# Shaping an antibody interface against TnpV

The starting design is an antibody Fv that sits against helices of the bacterial protein TnpV. All structures and outcomes here are a structural model's predictions, plausible but untested by experiment.

Target: MTNTIFEQTGGTYSQVGDYMLPDLSLSAEEKKANIGVWSLRHERYLKQNHKVLYYNLLTSGKLNSYLADIEIQAQHLFTRLVKDLAEKENVKEKFKADNQMLWVQKMNNIRNQATEIINAELIYTI

Starting design: VH: EVQLVESGGGLVQPGGSLRLSCAASGFTYGPTYFNWVRQAPGKGLEWVGQILLLRLGSTTHYAESVKGRFTISRDDSKNSLYLQMNSLKTEDTAVYYCARTEFIFQSDMYWGQGTTVTVSS VL: DIVMTQTPLSLSVTPGQPASISCKSSQSLLDPFGRTFLNWVLQKPGQSPQRLIYEASNRASGVPDRFSGSGSGTDFTLKISRVEAEDVGVYYCMQDVDDITFGQGTKLEIK

The two are predicted to dock like this:
Amino acid sequence: MTNTIFEQTGGTYSQVGDYMLPDLSLSAEEKKANIGVWSLRHERYLKQNHKVLYYNLLTSGKLNSYLADIEIQAQHLFTRLVKDLAEKENVKEKFKADNQMLWVQKMNNIRNQATEIINAELIYTI
Amino acid sequence: EVQLVESGGGLVQPGGSLRLSCAASGFTYGPTYFNWVRQAPGKGLEWVGQILLLRLGSTTHYAESVKGRFTISRDDSKNSLYLQMNSLKTEDTAVYYCARTEFIFQSDMYWGQGTTVTVSS
Amino acid sequence: DIVMTQTPLSLSVTPGQPASISCKSSQSLLDPFGRTFLNWVLQKPGQSPQRLIYEASNRASGVPDRFSGSGSGTDFTLKISRVEAEDVGVYYCMQDVDDITFGQGTKLEIK
């Protein structure tokens, strides 16, 4: 076993004196900025269902950038789908002003639909 | 390899209609953007509209200058996209390109060779 | 609507000399994850457009390393370190945050 969990998630090291220490400030900020719910779901899916791909990405140092791309793709698709579904269902500012409780319910349903689409298109696939 | 071939251009009078095709081959899986981009004679590139292709559906967006007149559609059995252009105006005269990008992987962008639409009396 | 403004609109360059093209966007092209939705596209005479640069600074496949992009937020630059005859054409900056918007284009010619 040559890789720690830190390395398996794309962590890096820098030299401090005679020691190689985790690069917490830079790597941790990069990870936090580019990792969210979508990328964590996809990482779990890869680790459970596509182990060869997962460990190839990890050992080549590409896992973090791959997961960050998935997160950004999912967030962009989510924003696009919520906008398009709300327009299709005519859930606009006039509707909101007249029917505030129903508007909240419809928007939550739209977000759930978008989530199901993203899971099928990006998260639970390769 | 991804290849895109536009067709259906021609001469049409103002107020007329025309349907452009974009035949695509070498598709990869996953969400995919296709864009129609046009270039009037001697002018720069202008975005016309976009279709986001999903396995179980699609969504579309259009430039304000064509909204309500142009419609993008798909025919999966022919691996083709269409641009239906109605109520054509002389300012719609251009070379029309289809272009494909992977959904925000942003590594490669593929363009067809273009098809020419001329709207004149 | 995001407006893309290029300068200069025309360049005439001696072969082997550098070239630089500026692009400004009316809104930031930076997302919350630090990715920048700015592309550079080249259309050579008689050809379809091709992408040179994506995410402000990444070269597309097959693009020579004499092409480099830089900038963030609203201000971007494309540089060609040594212009060659094959580099003639019109260069566009292009944003793809949601919809696509092109700059006006910069025509590059050889002296």
């Amino acid at each position: 076993m040559t890789n720690t969990i830190f390395e398996q998630t794309g962590g890096t090291y820098s030299q401090v004196g005679d020691y190689m220490l985790p690069d917490l400030s830079l790597s941790a900020e990069e990870k936090k900025a580019n990792i969210g719910v979508w990328s964590l779901r996809h990482e779990r899916y890869l680790k459970q269902n596509h182990k060869v791909l997962y460990y190839n990405l990890l050992t080549s140092g590409k896992l973090n950038s791959y997961l960050a791309d998935i997160e950004i793709q999912a967030q962009h698709l989510f924003t696009r789908l919520v906008k398009d579904l709300a327009e299709k269902e005519n859930v606009k500012e006039k509707f909101k002003a007249d029917n505030q409780m129903l508007w909240v319910q419809k928007m939550n349903n739209i977000r759930n639909q978008a989530t199901e689409i993203i899971n099928a298109e990006l998260i639970y696939t390769i | 390899e991804v290849q895109l071939v536009e067709s259906g251009g021609g001469l049409v009078q103002p107020g007329g209609s025309l349907r452009l095709s974009c035949a695509a081959s070498g598709f990869t899986y996953g969400p995919t953007y296709f864009n129609w981009v046009r270039q009037a004679p001697g002018k720069g590139l202008e975005w016309v509209g976009q279709i986001l292709l999903l396995r179980l559906g699609s969504t579309t967006h259009y430039a304000e200058s064509v909204k309500g007149r142009f419609t993008i559609s798909r025919d999966d059995s022919k691996n083709s996209l269409y641009l239906q252009m109605n109520s054509l105006k002389t300012e719609d005269t251009a070379v029309y390109y289809c272009a494909r990008t992977e959904f925000i992987f942003q590594s490669d962008m593929y363009w067809g060779q273009g098809t020419t639409v001329t709207v004149s009396s | 609507d995001i407006v893309m403004t290029q300068t200069p609109l025309s360049l005439s360059v001696t072969p082997g000399q550098p070239a630089s093209i500026s692009c400004k966007s009316s809104q930031s092209l930076l997302d919350p994850f630090g990715r920048t939705f700015l592309n550079w596209v080249l259309q050579k005479p008689g050809q379809s457009p091709q992408r040179l640069i994506y995410e402000a600074s990444n070269r597309a496949s097959g693009v020579p390393d004499r092409f480099s992009g830089s900038g963030s937020g609203t201000d971007f630059t494309l540089k060609i370190s040594r212009v060659e005859a094959e580099d003639v054409g019109v260069y566009y900056c292009m944003q793809d945050v949601d919809d696509i918007t092109f700059g006006q284009g910069t025509k590059l010619e050889i002296k």

Numbering is sequential along each chain. Binder residues are marked heavy or light; all others belong to the target.

Heavy Tyr33, Gln50 and Leu52 gather around the target's Arg80, and heavy Thr59 hydrogen-bonds to Asp84. Heavy Leu54 and Arg55 meet Glu121, while heavy Pro31 rests on Leu122. Heavy Phe103 and Ile104 cover Gln73, the former also reaching Leu77. Light Phe33 lies against Asn34 and Gln75, light Arg35 against Ile72, and light Phe37 against His76.

Each candidate is built from and compared with the reference, the best design so far.

## 1. Heavy Y33W + heavy L52V + light F33R

What follows from resizing two heavy-chain residues and exchanging a light-chain ring for a charge?

The combination is predicted to diminish binding. Both original heavy residues flank Arg80, so reshaping them may disturb its seat, but no reliable pose emerges to show new contacts.

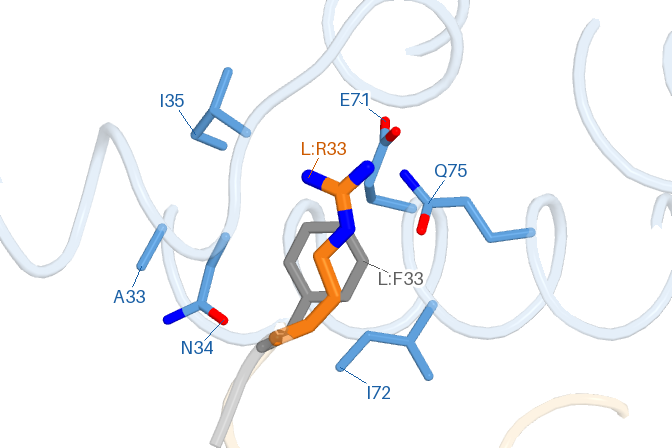
Light F33R overlaid on the earlier pose near Asn34 and Gln75, with the old side chain gray, the new one orange and target residues blue. Here and below, any dashes link polar atoms that lie close in one sampled model; the description keeps to bonds found in a majority of the models.

## 2. Light F33L + light R35K

How do a smaller hydrophobic group and a different positive side chain fare?

Predicted binding is about the same, and the reference stays. Light Leu33 keeps Gln75 and trades Asn34 for Ile72, which light Lys35 touches as the arginine does. Heavy Ile104 loses Gln73. Both replacements offer hydrocarbon surface to Ile72, which may explain the tolerance.

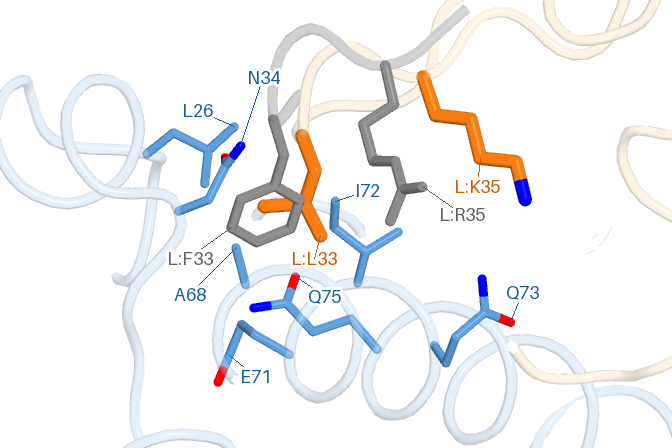
Light F33L + light R35K beside Asn34, Ile72 and Gln75.

## 3. Light D31E + light F33N

What happens when an acid lengthens and a ring becomes a small amide?

Expected binding hardly changes, so neither substitution is kept. In a shifted pose, light Glu31 turns a marginal contact with His76 into a hydrogen bond, and heavy His61 reaches Lys83. Light Asn33 gives up the ring's packing and only grazes Asn34, Ile72 and Gln75. Gains and losses plausibly cancel.

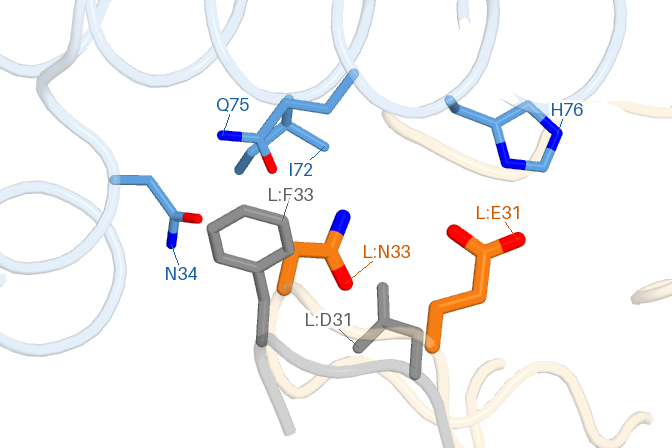
Light D31E + light F33N near Gln75 and His76, with the old binder overlaid on the new pose.

## 4. Heavy Y33F + heavy R55F + light F37Y

Suppose one ring loses a hydroxyl, another gains one, and an arginine turns aromatic: what results?

These substitutions are predicted to diminish binding. Heavy Phe33 still meets Arg80, and heavy Phe55 retains the packing and backbone hydrogen bond to Glu121. As the pose shifts, light Tyr37 adds a hydrogen bond to His76, and heavy Leu56 reaches Ile117 and Ala120. The contacts do not explain the decline, though removing a positive charge beside Glu121 may contribute.

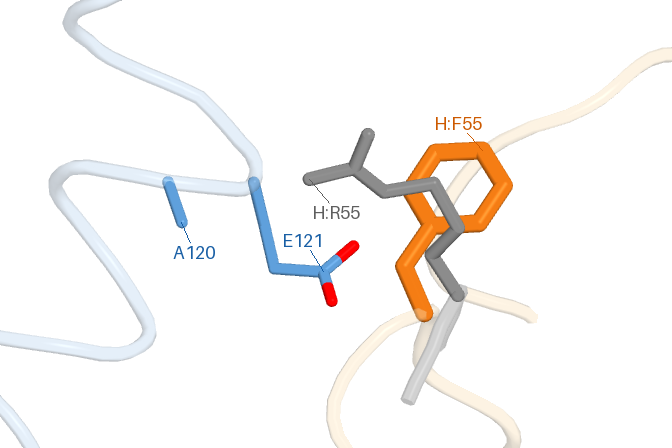
Heavy R55F beside Ala120 and Glu121.

## 5. Heavy L54V + heavy T59N

What comes of shortening a leucine and swapping a hydroxyl for an amide?

The pair is predicted to diminish binding greatly. In the reference, heavy Leu54 leans on Glu121 and heavy Thr59 bonds to Asp84. The candidate cannot be placed with confidence, and either substitution could be responsible.

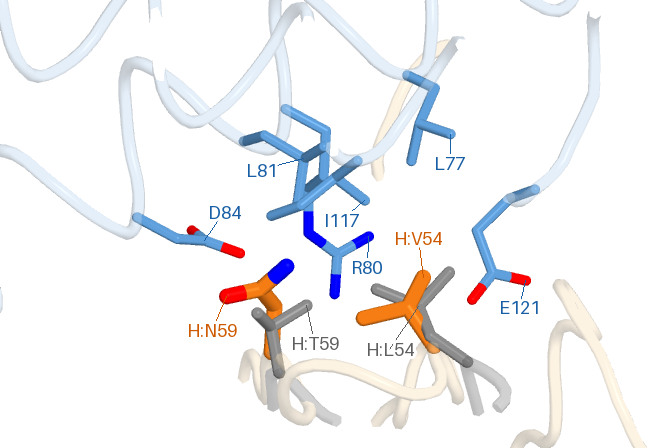
Heavy L54V + heavy T59N overlaid on the earlier pose near Asp84 and Glu121.

## 6. Heavy L54H + heavy F103S + light F37S

How does the interface respond when three hydrophobic residues become polar?

Binding is predicted to diminish. The pose moves, taking heavy position 54 from Glu121 to Ile117. The serines merely brush Gln73 and His76, where the rings make fuller contact. Light Phe33 gains Trp38 and Phe78, and light Arg35 bonds to Asn34, but these gains may not repay the lost aromatic packing.

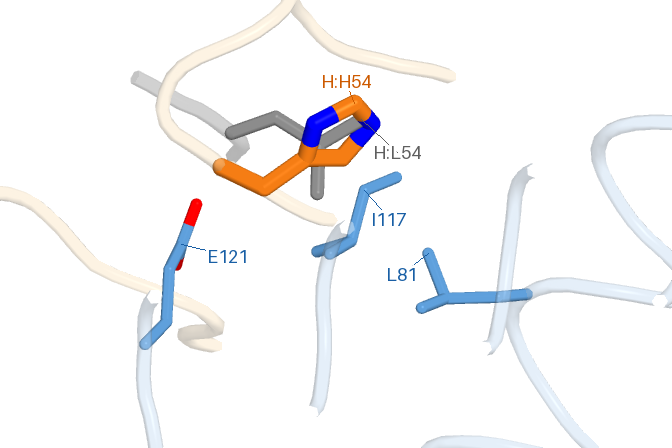
Heavy L54H near Ile117 and Glu121, with the old binder overlaid on the new pose.

## 7. Heavy L54K + heavy F105Q + light R35L

What if the heavy chain grows more polar while the light chain sheds a charge?

This set is predicted to diminish binding sharply. It alters the partners of Glu121 and Ile72, along with heavy Phe105, which has no stable target contact. Without a dependable new pose, the cause remains open.

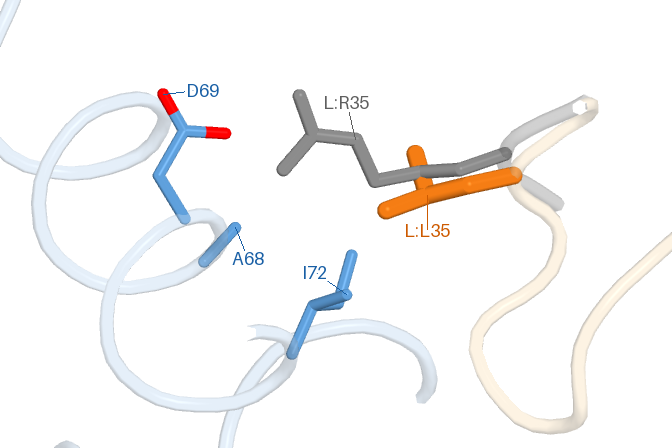
Light R35L overlaid on the earlier pose near Ala68, Asp69 and Ile72.

## 8. Light F33N + light D96N

What do asparagines do in place of a ring and an acid?

Together they are predicted to boost binding, and this candidate becomes the reference. Instead of lying against Asn34 and Gln75, light position 33 now touches Ile72 and hydrogen-bonds to Gln75, a natural partner for an amide. The pose shifts: heavy Tyr33 bonds to His76, while light Arg35 leaves Ile72 and light Phe37 leaves His76.

Light position 96 has no persistent contact before or after, so neutralizing it may act indirectly. Light F33N also appears in candidate 3 without a gain, so the credit belongs to the pair.

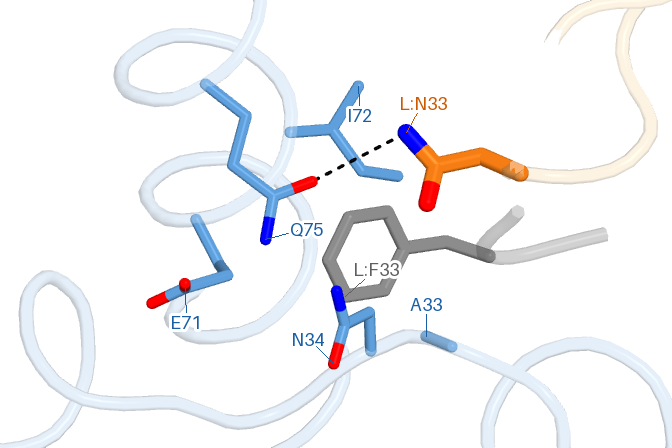
Light F33N beside Asn34, Ile72 and Gln75.

## 9. Heavy L54R + light N33Y

What is the effect of adding a positive charge and bringing back a ring?

The change is predicted to diminish binding. Heavy Arg54 keeps the leucine's contact with Glu121, adds a salt bridge to it and reaches Ile117. However, light Tyr33 rests on Gln75 without the hydrogen bond or the Ile72 contact, and heavy Phe105 loses its contact with Asp69 in the shifted pose. A new salt bridge need not outweigh losses elsewhere.

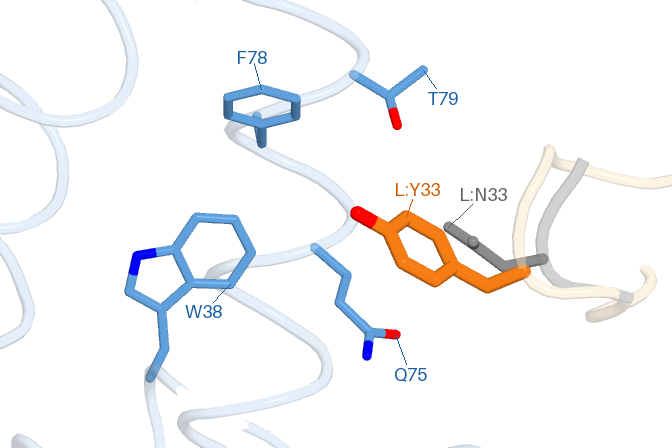
Light N33Y near Gln75 and Phe78, with the old binder overlaid on the new pose.

## 10. Heavy I104R + light D31L + light P32S

Where does adding an arginine while removing an acid and a proline lead?

The trio is predicted to boost binding and is carried forward in the new reference. Heavy Arg104 keeps only Gln73 of the isoleucine's contacts with Ile72, Gln73 and His76. Neither light position steadily touches the target, before or after. The pose adjusts, bringing heavy Pro31 onto Leu77 and heavy Leu52 onto Leu77 and Arg80, although heavy Lys67 loses a salt bridge to Glu87. Better cover of hydrophobic Leu77 may explain the gain, but no substitution is isolated.

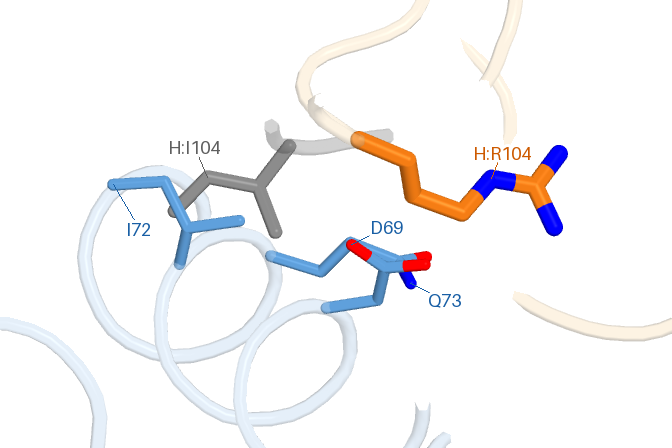
Heavy I104R near Asp69, Ile72 and Gln73, with the old binder overlaid on the new pose.

## 11. Heavy R55K + heavy Q106L + heavy S107K

How do two lysines and a leucine compare with the reference?

They are predicted to diminish binding. Heavy Lys55 stays against Glu121 and gains a hydrogen bond to Thr125, but lacks arginine's salt bridge to Glu121 and bond to the Ala120 backbone. Arginine's branched tip probably spans those partners better. Heavy position 106 skims Ile72 instead of Asp69, and heavy position 107 remains unengaged. Elsewhere, heavy His61 gains Lys83 and heavy Pro31 loses Leu122.

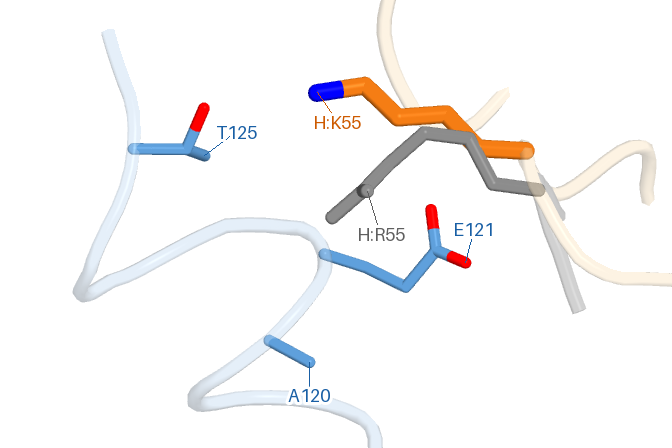
Heavy R55K beside Ala120, Glu121 and Thr125.

## 12. Heavy R55K + heavy Q106L + light N58R

What if a light-chain arginine accompanies the first two substitutions instead?

Again, binding is predicted to diminish. Heavy Lys55 makes the same trade, while heavy Leu106 and light Arg58 find no lasting partner. Heavy Thr59 and light Asn96 lose backbone bonds to Arg80 and His76 respectively, and light Phe37 leaves Ile72. Suspicion falls on the lysine, but both candidates also share heavy Q106L.

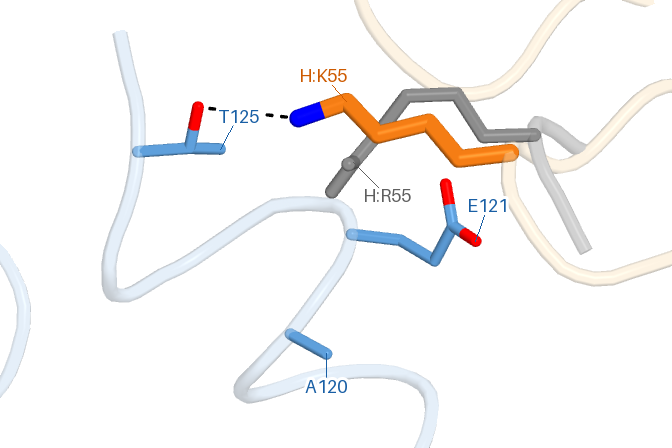
Heavy R55K with Ala120, Glu121 and Thr125 nearby.

## 13. Heavy Q106L + light F37M

How does that leucine fare alongside a flexible replacement for a ring?

This pairing is predicted to diminish binding markedly. Light Phe37 lies against Ile72 and His76 in the reference, whereas methionine scarcely reaches His76, suggesting that a flat ring fits better. Heavy Leu106 only grazes Gln73. In the shifted pose, Arg80 gains a backbone bond from light Asp98 but loses its packing with heavy Leu52 and hydrogen bonds with heavy Thr59.

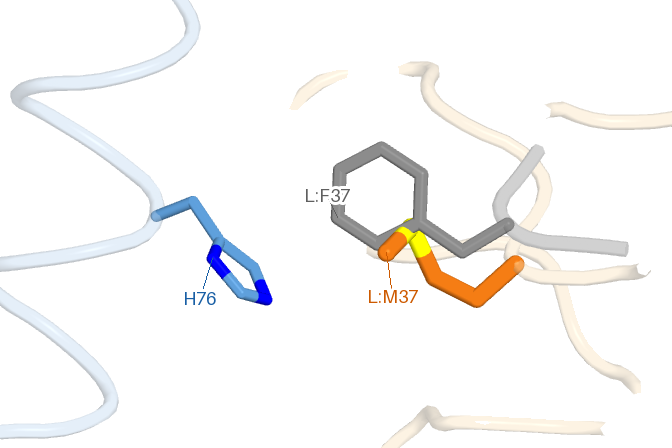
Light F37M beside His76, with the old binder overlaid on the new pose.

## 14. Heavy P31K + light L30V

What happens when a proline becomes lysine and a leucine shrinks?

Predicted binding diminishes steeply. Heavy Pro31 nestles against Leu77, Glu121 and Leu122; lysine replaces that packing with a hydrogen bond to the Glu121 backbone. Heavy Leu52 and Thr59 lose their hold on Arg80, though heavy His61 gains Lys83. Light position 30 has no steady contact in either form, making the proline's loss the likelier cause.

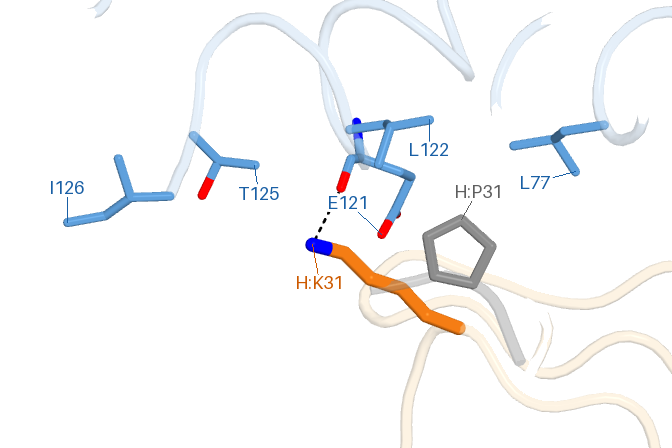
Heavy P31K among Leu77, Glu121 and Leu122.

## 15. Heavy P31K + heavy Q106L

What does the same lysine do with a different companion?

It too is predicted to diminish binding greatly. Heavy Lys31 bonds to the backbones of Glu121 and Ile126, again without proline's packing, and heavy Leu106 makes no stable contact. Heavy Leu52 loses Leu77, and light Asn96 loses its backbone bond to His76. Although heavy P31K is never tested alone, both results suggest that this leucine-lined patch prefers a compact, nonpolar partner.

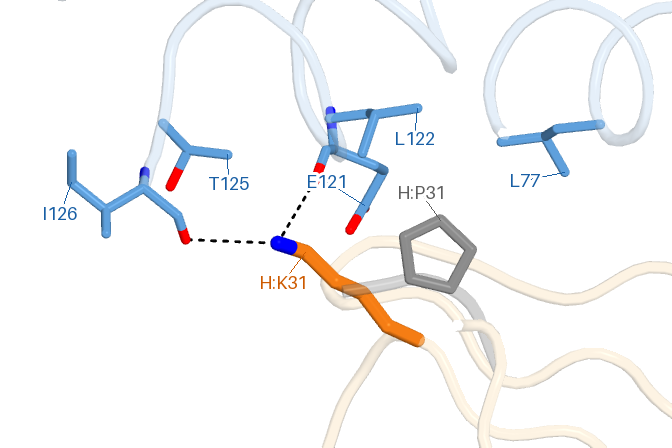
Heavy P31K near Leu77, Glu121, Leu122 and Ile126.

## What the predictions favor

Candidate 10 is the best overall, with predicted binding far above the start and a moderately confident interface. It carries heavy I104R and light D31L + P32S + F33N + D96N.

Final design: VH: EVQLVESGGGLVQPGGSLRLSCAASGFTYGPTYFNWVRQAPGKGLEWVGQILLLRLGSTTHYAESVKGRFTISRDDSKNSLYLQMNSLKTEDTAVYYCARTEFRFQSDMYWGQGTTVTVSS VL: DIVMTQTPLSLSVTPGQPASISCKSSQSLLLSNGRTFLNWVLQKPGQSPQRLIYEASNRASGVPDRFSGSGSGTDFTLKISRVEAEDVGVYYCMQNVDDITFGQGTKLEIK

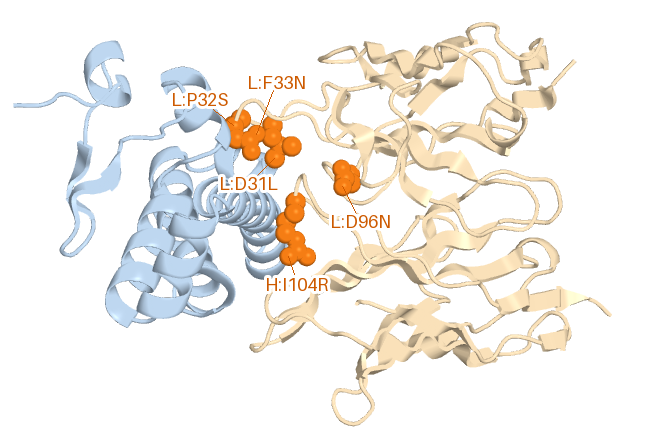
The final complex, with the target pale blue, the binder pale orange and side chains that differ from the start as orange spheres.

Around Leu77 and Leu122, the predictions favor nonpolar packing, supplied by heavy Pro31 and Leu52. At Glu121 they favor heavy Arg55, with its charge and branched hydrogen-bonding tip, beside heavy Leu54. The charged stretch of helix takes polar partners: heavy Gln50 and Thr59 for Arg80, heavy Thr59 and His61 for Asp84, and light Asp98 for Lys83.

His76 suits an aromatic surround of heavy Tyr33, heavy Phe103 and light Phe37, supported by backbone bonds from light Asn96 and Val97. Nearby, the small amide of light Asn33 serves Gln75, while the long side chains of heavy Arg104 and light Arg35 lie against Gln73 and Ile72.

Because substitutions always come in groups, individual warnings are inferences. The predictions argue against lysine at heavy position 31, replacing heavy Leu54 or Arg55, stripping the rings around His76, and buying a new polar bond at the cost of established packing.